# Reworking a nanobody against archaeal prefoldin subunit beta

The starting design was a 126-residue nanobody, placed against two helices and a strand hairpin of archaeal prefoldin subunit beta. Nothing was measured in a lab: the structures and all effects on binding are model predictions.

Target sequence: MVEDKEIELQSLQQQLQLLSLQKQQLKIQSEEIDHSLNEIEKAKGEMYRLVGPILIKSTKEEIVKDLNDRKSTIDARLQILEKQEDRIKKQITELRSKK

Starting nanobody: EVQLVESGGGLVQAGDSLRLSCTASGRISSNDIFAWFRQAPGKEREFVSVINWGSGSADYADSVRGRFSISADSAKNTVYLQMNSLKPEDTAVYYCAVPAAPRRLGIIIIGNADHWGQGTQVTVSS

Predicted structure:
Amino acid sequence: MVEDKEIELQSLQQQLQLLSLQKQQLKIQSEEIDHSLNEIEKAKGEMYRLVGPILIKSTKEEIVKDLNDRKSTIDARLQILEKQEDRIKKQITELRSKK
Amino acid sequence: EVQLVESGGGLVQAGDSLRLSCTASGRISSNDIFAWFRQAPGKEREFVSVINWGSGSADYADSVRGRFSISADSAKNTVYLQMNSLKPEDTAVYYCAVPAAPRRLGIIIIGNADHWGQGTQVTVSS
Repeated sequence: MVEDKEIELQSLQQQLQLLSLQKQQLKIQSEEIDHSLNEIEKAKGEMYRLVGPILIKSTKEEIVKDLNDRKSTIDARLQILEKQEDRIKKQITELRSKK
Repeated sequence: EVQLVESGGGLVQAGDSLRLSCTASGRISSNDIFAWFRQAPGKEREFVSVINWGSGSADYADSVRGRFSISADSAKNTVYLQMNSLKPEDTAVYYCAVPAAPRRLGIIIIGNADHWGQGTQVTVSS
């Protein structure tokens, strides 16, 4: 027989683990954008975007703006996940302190 | 993991046509991007043309637009560059390349190639 408190703790810990994985994935995407921005700023020559199957010639400035917009979206999502993570950590702490 | 071999270069007269071939070995996906570059003596390597292997979507440098045509033949694992109305200014070593692309970002930087062929010489006399 598993106590209701232990089941709830396990559920919260699983949620925390899933959030940690989601954060890690977003951090990797954010780092990939930073790497690409560095390479693009140093690059010479033509640049293209793939829109589905179609090659669209693009300027460096257009691509940098798009990547910065994507990074802002990722950073906003990371902040949301960090707040969710903090709420779950507080719930675990409160649950463990109850008798 | 892709190996590239160019062929079809030679000496021709202005106004003539040539077709270059680039045979790829190894794995080619439908999203692979192939490009042709050229380098004249004393100049930096310059972009000529690009193709999306799977779709056939293509683009060209302004200096060759309307004269050059890029295509792919999946049965032969080959990318072609048909060069018409050749000019002495087209004299160069022509290279086939697979441009590097940031994964999952859908961006292709033409000057950043992972794999280059050895090149084929095209000489256009006046």

Numbering is sequential along each chain, with no antibody scheme. The binder's CDR3 ran alongside the hairpin, with Gly106, Ile108 and Ile110 making backbone hydrogen bonds to target Leu50, Tyr48 and Glu46 respectively. Binder Leu105, Ile107 and Ile109 leaned on the helices, while CDR2 covered target Tyr48 and Pro53 through Leu55.

Each variant was built from, and compared with, the best design so far, the incumbent. All substitutions were in the binder.

## Leu105 to Phe, Ile108 to Val

Predicted affinity for Leu105 to Phe with Ile108 to Val was essentially unaltered. Phe105 still touched target Glu32, Ile33 and Leu67, but lost the backbone hydrogen bond to Arg70. Val108 kept its backbone pairing and shifted its packing from target Leu50 to Tyr48. Both positions stayed hydrophobic, which probably limited the effect.

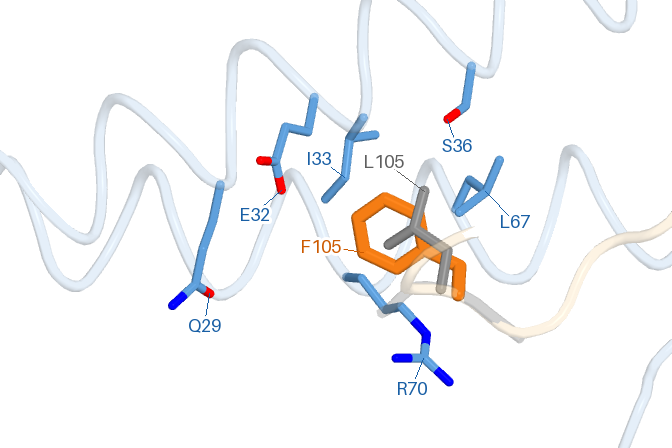
Leu105 to Phe near target Glu32, Ile33, Leu67 and Arg70, with the old side chain gray, the new one orange and target residues blue. The close-ups each come from a single predicted structure, whose polar contacts are dashed; the text counts only contacts that most of the models share.

## Ile33 to Thr, Ile107 to Thr

Think of Ile33 to Thr plus Ile107 to Thr as a predicted downgrade. In CDR1, Thr33 lost hold of target Leu50, while Thr107 kept target Ile63 but let go of Leu67. Binder Asn52 also traded its hydrogen bond to target Pro53 for contact with Leu50. Small polar side chains probably covered these greasy surfaces poorly.

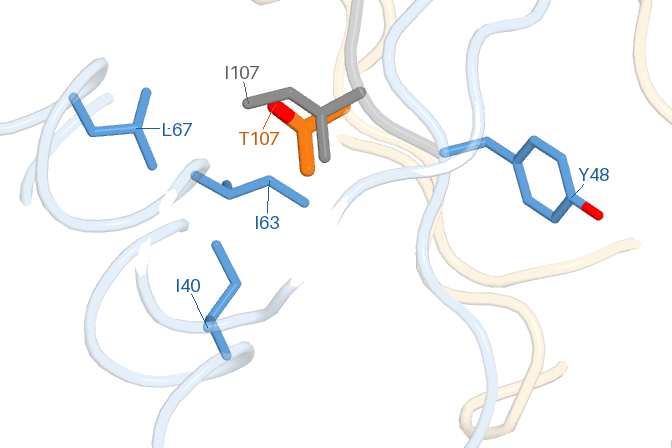
Ile107 to Thr beside target Ile63 and Leu67.

## Ile108 to His, Ile110 to Asn

With Ile108 to His and Ile110 to Asn tried together, modelled binding dropped. No reliable pose emerged. The isoleucines had rested on target Leu50, Glu46 and Tyr48, so polar replacements may have removed the cover that supported the strand pairing.

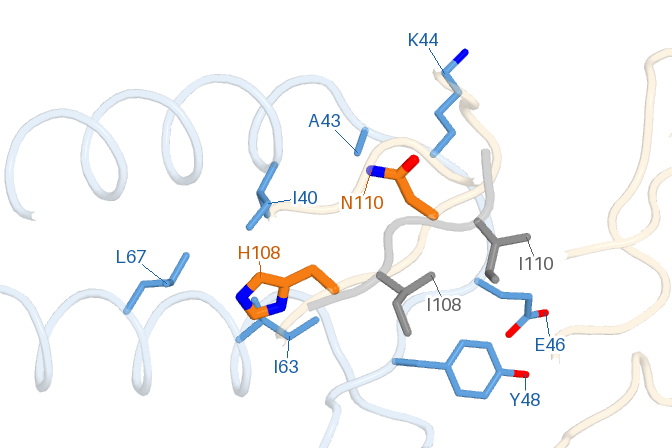
Ile108 to His and Ile110 to Asn near target Glu46 and Tyr48.

## Pro102 to Glu, Leu105 to Ile

When the binder took on Pro102 to Glu and Leu105 to Ile, predicted binding hardly changed. Glu102 gained a hydrogen bond to target Ser36 but sat near the like charge of Glu39. Ile105 touched target Ser36 and Leu67, giving up Glu32, Ile33 and Arg70. Gains and losses may have cancelled.

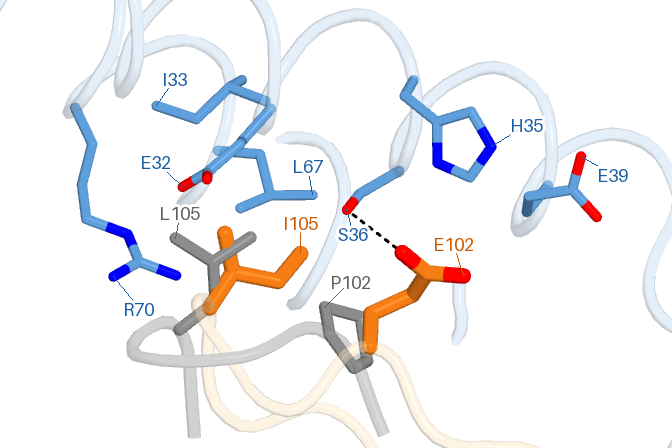
Pro102 to Glu and Leu105 to Ile near target Ser36, Glu39 and Leu67.

## Ser55 to Glu, Leu105 to Pro

With Ser55 to Glu and Leu105 to Pro, computed affinity fell. The complex could not be placed with confidence. Glutamate may have been unable to mimic serine's hydrogen bond to the backbone of target Pro53, and proline may have distorted CDR3.

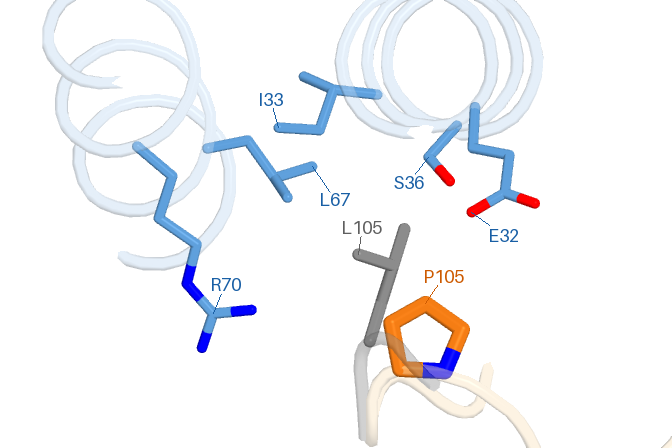
Leu105 to Pro near target Ile33, Leu67 and Arg70.

## Asn52 to Met, Asn112 to Arg

For Asn52 to Met with Asn112 to Arg, predicted affinity was about the same. Met52 exchanged the hydrogen bond to target Pro53 for packing across Leu50, Pro53 and Leu55. Arg112 turned a glancing contact with target Glu39 into a salt bridge, but binder Ile109 lost target Ile40. The new contacts brought no net gain.

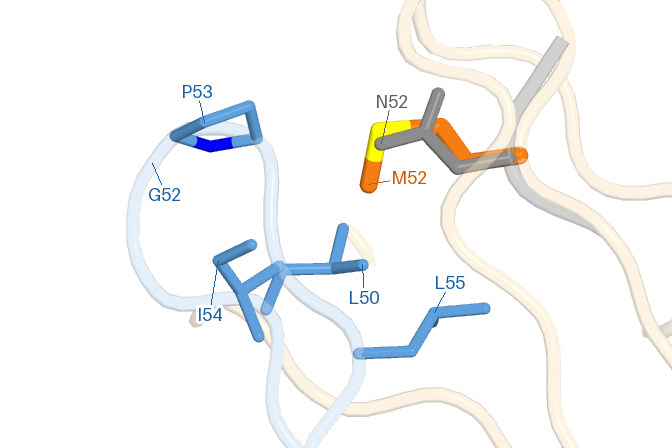
Asn52 to Met among target Leu50, Pro53 and Leu55.

## Asp59 to Gly, Ile108 to Asn

Asp59 to Gly and Ile108 to Asn amounted to a modelled downgrade, with no dependable pose. Glycine removed the side chain that had hydrogen-bonded to target Tyr48, and asparagine put a polar group where isoleucine had met Leu50. Either could have loosened the hold on the hairpin.

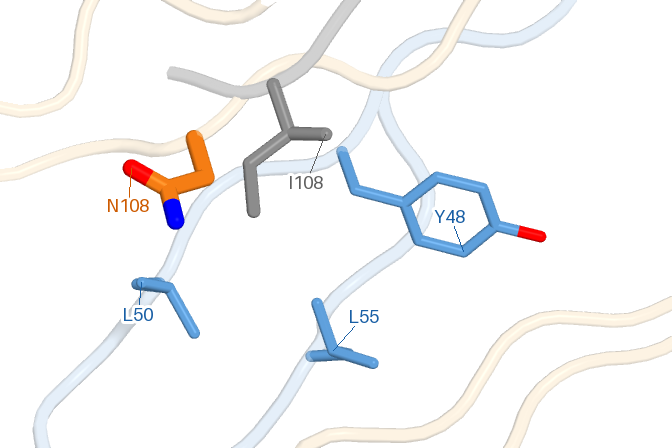
Ile108 to Asn, overlaid on the earlier design's pose, near target Tyr48, Leu50 and Leu55.

## Ile107 to Val, Ile108 to Val

Under Ile107 to Val and Ile108 to Val, binding held steady in the model. Val108 preserved the existing contacts, and Val107 kept target Ile63 but lost Leu67. Thr107 had lost Leu67 too, suggesting that the earlier decline owed more to polarity or the accompanying CDR1 substitution.

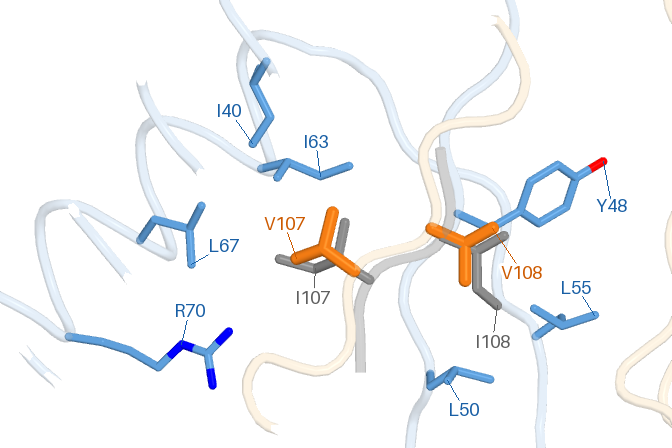
Ile107 to Val and Ile108 to Val near target Tyr48, Leu50, Ile63 and Leu67.

## Ser55 to Arg, Ser57 to Asn, Leu105 to Phe

Taking on Ser55 to Arg, Ser57 to Asn and Leu105 to Phe made little predicted difference. Arg55 lost the hydrogen bond to target Pro53 and only grazed it. Asn57 retained the bond to target Leu55's backbone and added packing there, while Phe105 lay against target Glu32, Ile33, Leu67 and Arg70. That packing may have compensated.

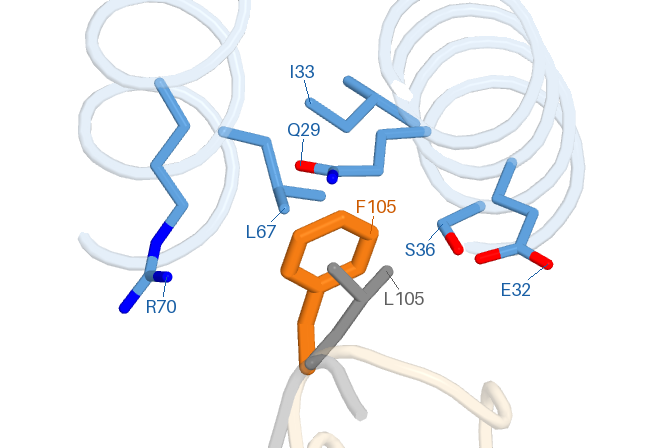
Leu105 to Phe beside target Glu32, Ile33, Leu67 and Arg70.

## Leu105 to Asp, Ile108 to Val

With Leu105 to Asp and Ile108 to Val, expected affinity stayed roughly where it was. Asp105 gave up leucine's contacts for a hydrogen bond to target Ser36, and Val108 kept only its backbone pairing. The contacts do not explain why losing so much packing was tolerated.

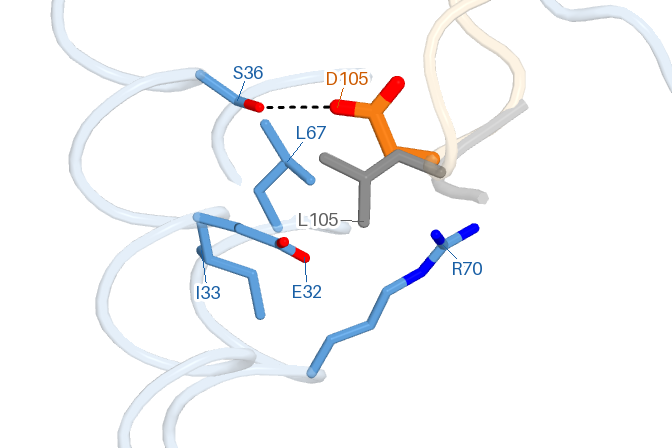
Leu105 to Asp near target Ile33, Ser36 and Leu67.

## Ile33 to Leu, Ser55 to Arg

Predicted affinity for Ile33 to Leu with Ser55 to Arg was compromised, and the pose was uncertain. Arg55 had been tolerated before, so leucine may have fitted target Leu50 less well than isoleucine. Alternatively, arginine may have needed its earlier companions.

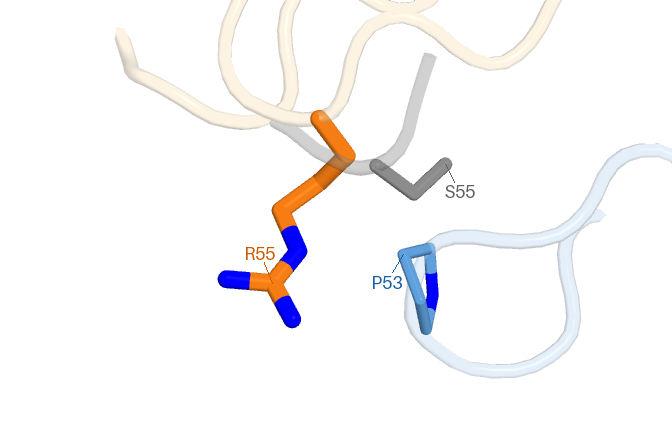
Ser55 to Arg beside target Pro53.

## Asp59 to Glu, Gly106 to Tyr

Think of Asp59 to Glu plus Gly106 to Tyr as a step down in computed binding. No convincing pose was found. The longer acid may have missed target Tyr48, or the ring may have crowded the backbone pairing with target Leu50.

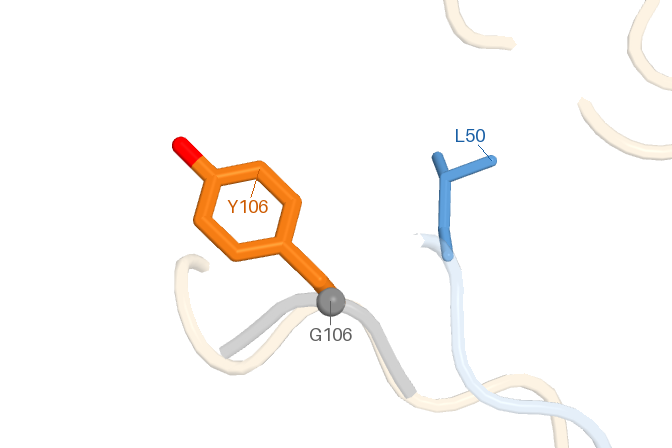
Gly106 to Tyr beside target Leu50.

## Asn52 to Trp, Ile110 to Asn

After Asn52 to Trp and Ile110 to Asn, modelled binding dropped, leaving no trustworthy pose. Tryptophan may have been too bulky beside target Pro53 and Leu55. Asn110, replacing a hydrophobic contact with target Tyr48, had also appeared in an earlier unplaceable variant.

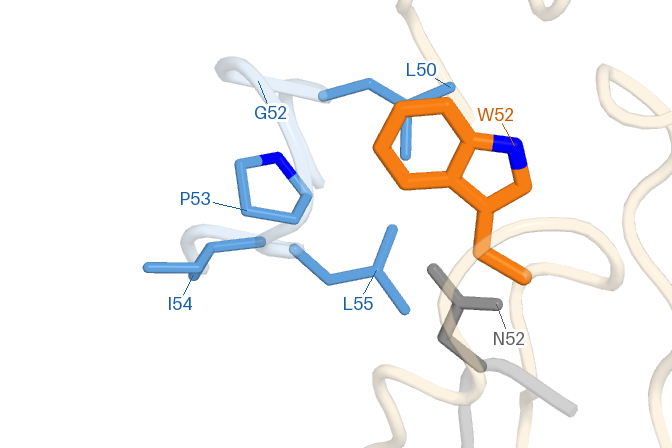
Asn52 to Trp near target Leu50, Pro53 and Leu55.

## Asn52 to Leu, Ile110 to Val

When the binder took on Asn52 to Leu and Ile110 to Val, predicted binding improved, and this variant became the incumbent. Leu52 gave up the hydrogen bond to target Pro53 and settled against Leu50, Pro53 and Leu55, while binder Ile33 reached target Leu55. Val110 kept its backbone bond to target Glu46 and its packing on Tyr48.

A tighter hydrophobic cluster is a plausible explanation. However, Met52 had touched the same residues without a net gain, so leucine's shape or the accompanying substitution may have mattered.

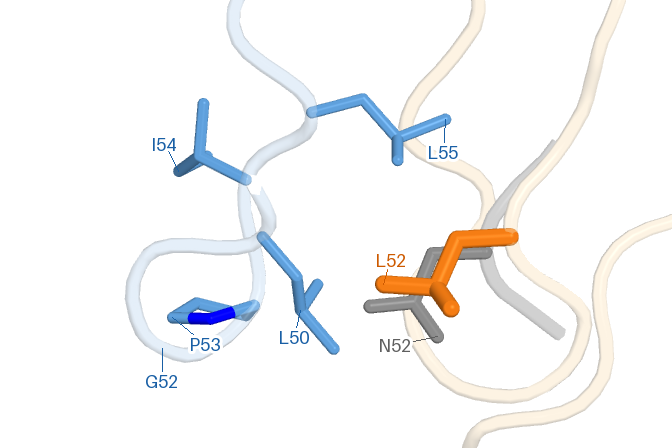
Asn52 to Leu among target Leu50, Pro53 and Leu55.

## Leu52 to Asn, Leu105 to Gly

With Leu52 to Asn and Leu105 to Gly, computed affinity fell. Asn52 regained its hydrogen bond but stopped packing on target Leu50 and Pro53. Gly105 lost target Ile33 and the bond to Arg70. The result fitted a preference for leucine at binder position 52, though glycine's flexibility could also have contributed.

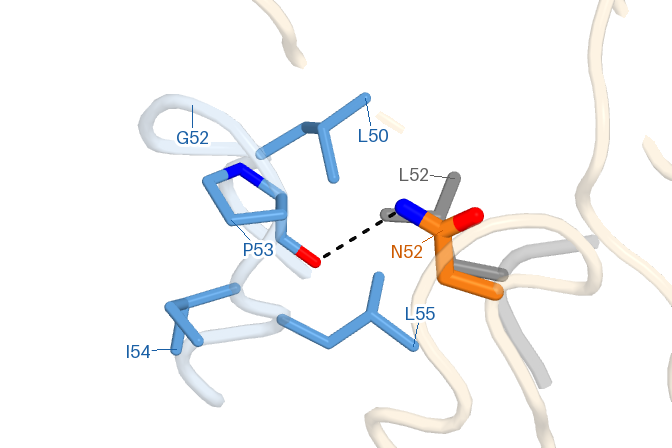
Leu52 to Asn near target Leu50, Pro53 and Leu55.

## Ala100 to Leu, Gly111 to Ala, Asn112 to Asp

For Ala100 to Leu, Gly111 to Ala and Asn112 to Asp, predicted affinity was reduced. None of these CDR3 positions held a steady contact before or after, with Ala111 merely brushing target Lys44. The contacts leave the decline unexplained.

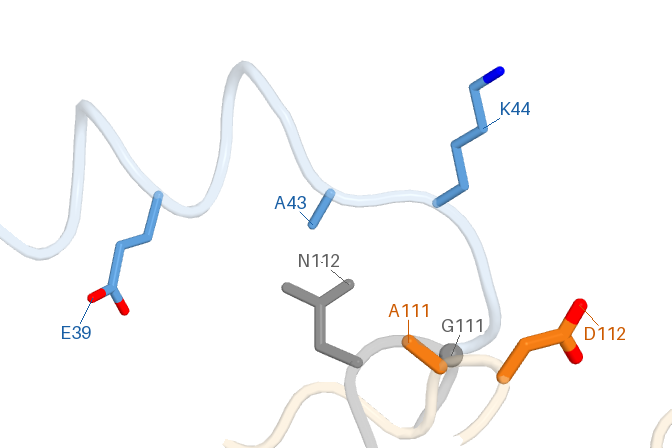
Gly111 to Ala and Asn112 to Asp near target Glu39, Ala43 and Lys44.

## Ser57 to Ala, Arg104 to Thr, Gly106 to Gln

Ser57 to Ala, Arg104 to Thr and Gly106 to Gln added up to a modelled downgrade. Ala57 lost the hydrogen bond to target Leu55, and binder Ile33 and Val50 slipped off that residue too. Thr104 replaced a salt bridge to target Glu32 with a hydrogen bond, while Gln106 kept its pairing with target Leu50. The looser hold around target Leu55 may have been the main cost.

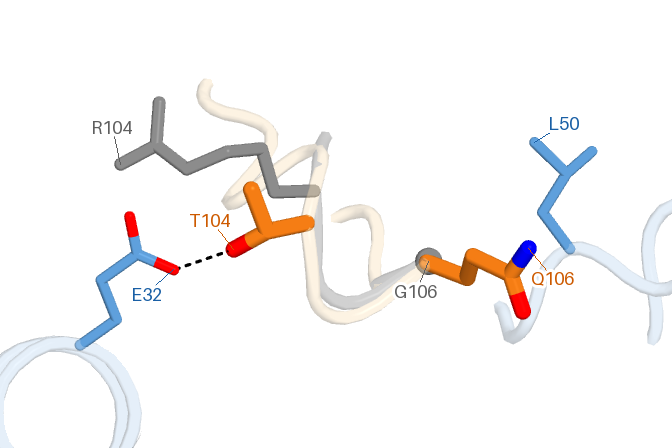
Arg104 to Thr and Gly106 to Gln beside target Glu32 and Leu50.

## Ser55 to Tyr, Asp59 to Asn

With Ser55 to Tyr and Asp59 to Asn in place, binding dropped sharply in the model. Tyr55 touched target Pro53 without serine's hydrogen bond. Asn59 bonded to the backbone of target Leu55 instead of to Tyr48, and binder Ser57 lost target Ile54. Since Arg55 had once shed the Pro53 bond harmlessly, losing aspartate's bond to Tyr48 is a plausible cause, though it was not isolated.

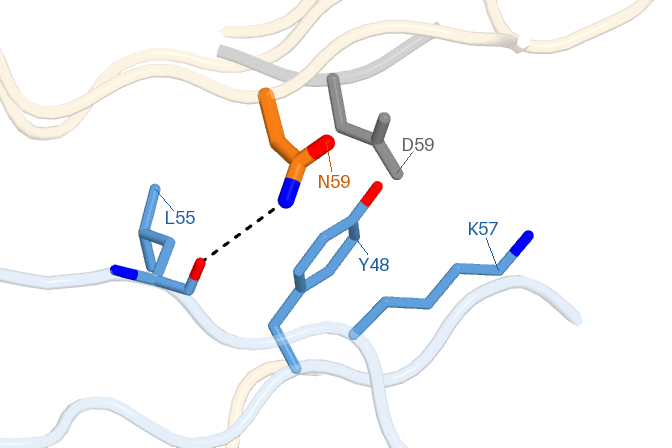
Asp59 to Asn near target Tyr48, Leu55 and Lys57.

## Arg103 to Leu, Arg104 to Pro, Leu105 to Tyr

When the binder took on Arg103 to Leu, Arg104 to Pro and Leu105 to Tyr, predicted binding improved, and the variant replaced the incumbent. Where arginine had made no steady contact, Leu103 lay against target Ser36, Glu39 and Ile40. Tyr105 spread across target Ile33, Leu67 and Arg70, though the backbone bond to Arg70 disappeared. Pro104 surrendered the salt bridge to target Glu32. Broader coverage of the helices probably outweighed those losses, but no single substitution can take the credit.

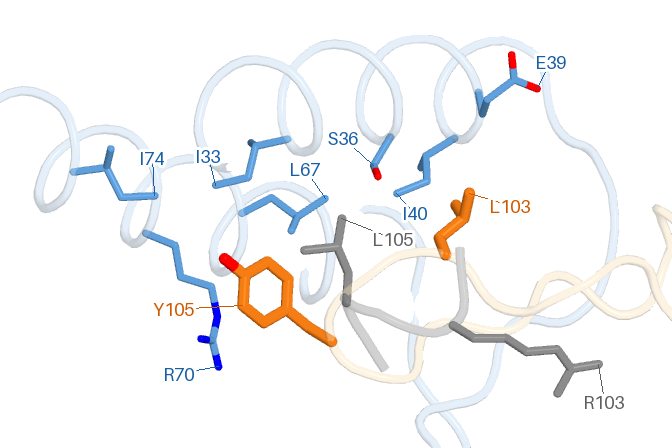
Arg103 to Leu and Leu105 to Tyr against target Ile33, Ser36, Glu39, Ile40, Leu67 and Arg70.

## What this target wants

The best design overall carried Asn52 to Leu, Arg103 to Leu, Arg104 to Pro, Leu105 to Tyr and Ile110 to Val. It was predicted to bind far better than the start, with moderate confidence in its interface.

Final nanobody: EVQLVESGGGLVQAGDSLRLSCTASGRISSNDIFAWFRQAPGKEREFVSVILWGSGSADYADSVRGRFSISADSAKNTVYLQMNSLKPEDTAVYYCAVPAAPLPYGIIIVGNADHWGQGTQVTVSS

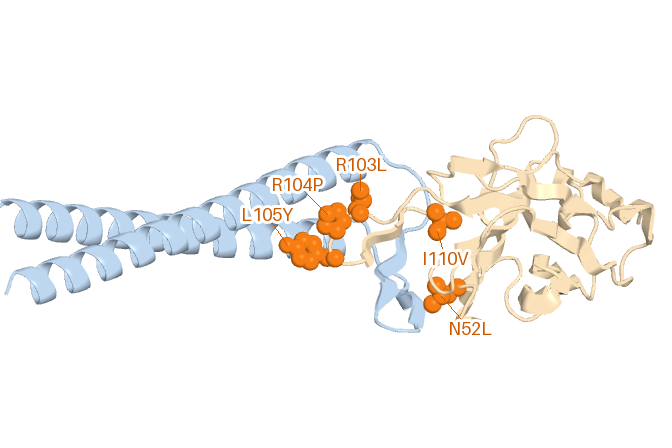
The final complex, with the target pale blue, the binder pale orange and side chains that differ from the start as orange spheres.

The predictions favor a CDR3 whose backbone pairs with target Glu46, Tyr48 and Leu50, with glycine at binder position 106 and isoleucine or valine at 107, 108 and 110. Against the helices, they favor Leu103, Tyr105 and Ile109, although position 105 accepted varied chemistry.

Around the hairpin, they favor retaining binder Ile33, Phe47 and Val50, and placing a medium-sized hydrophobe, leucine, at 52. They also favor hydrogen-bonding side chains at binder positions 55, 57 and 59, especially Asp59 facing target Tyr48: every variant that replaced it fared worse.

The modelled results argue against polar side chains at binder positions 107, 108 and 110, bulky rings at 52, 55 and 106, and proline or glycine at 105. These substitutions always came with others, so each warning is an inference.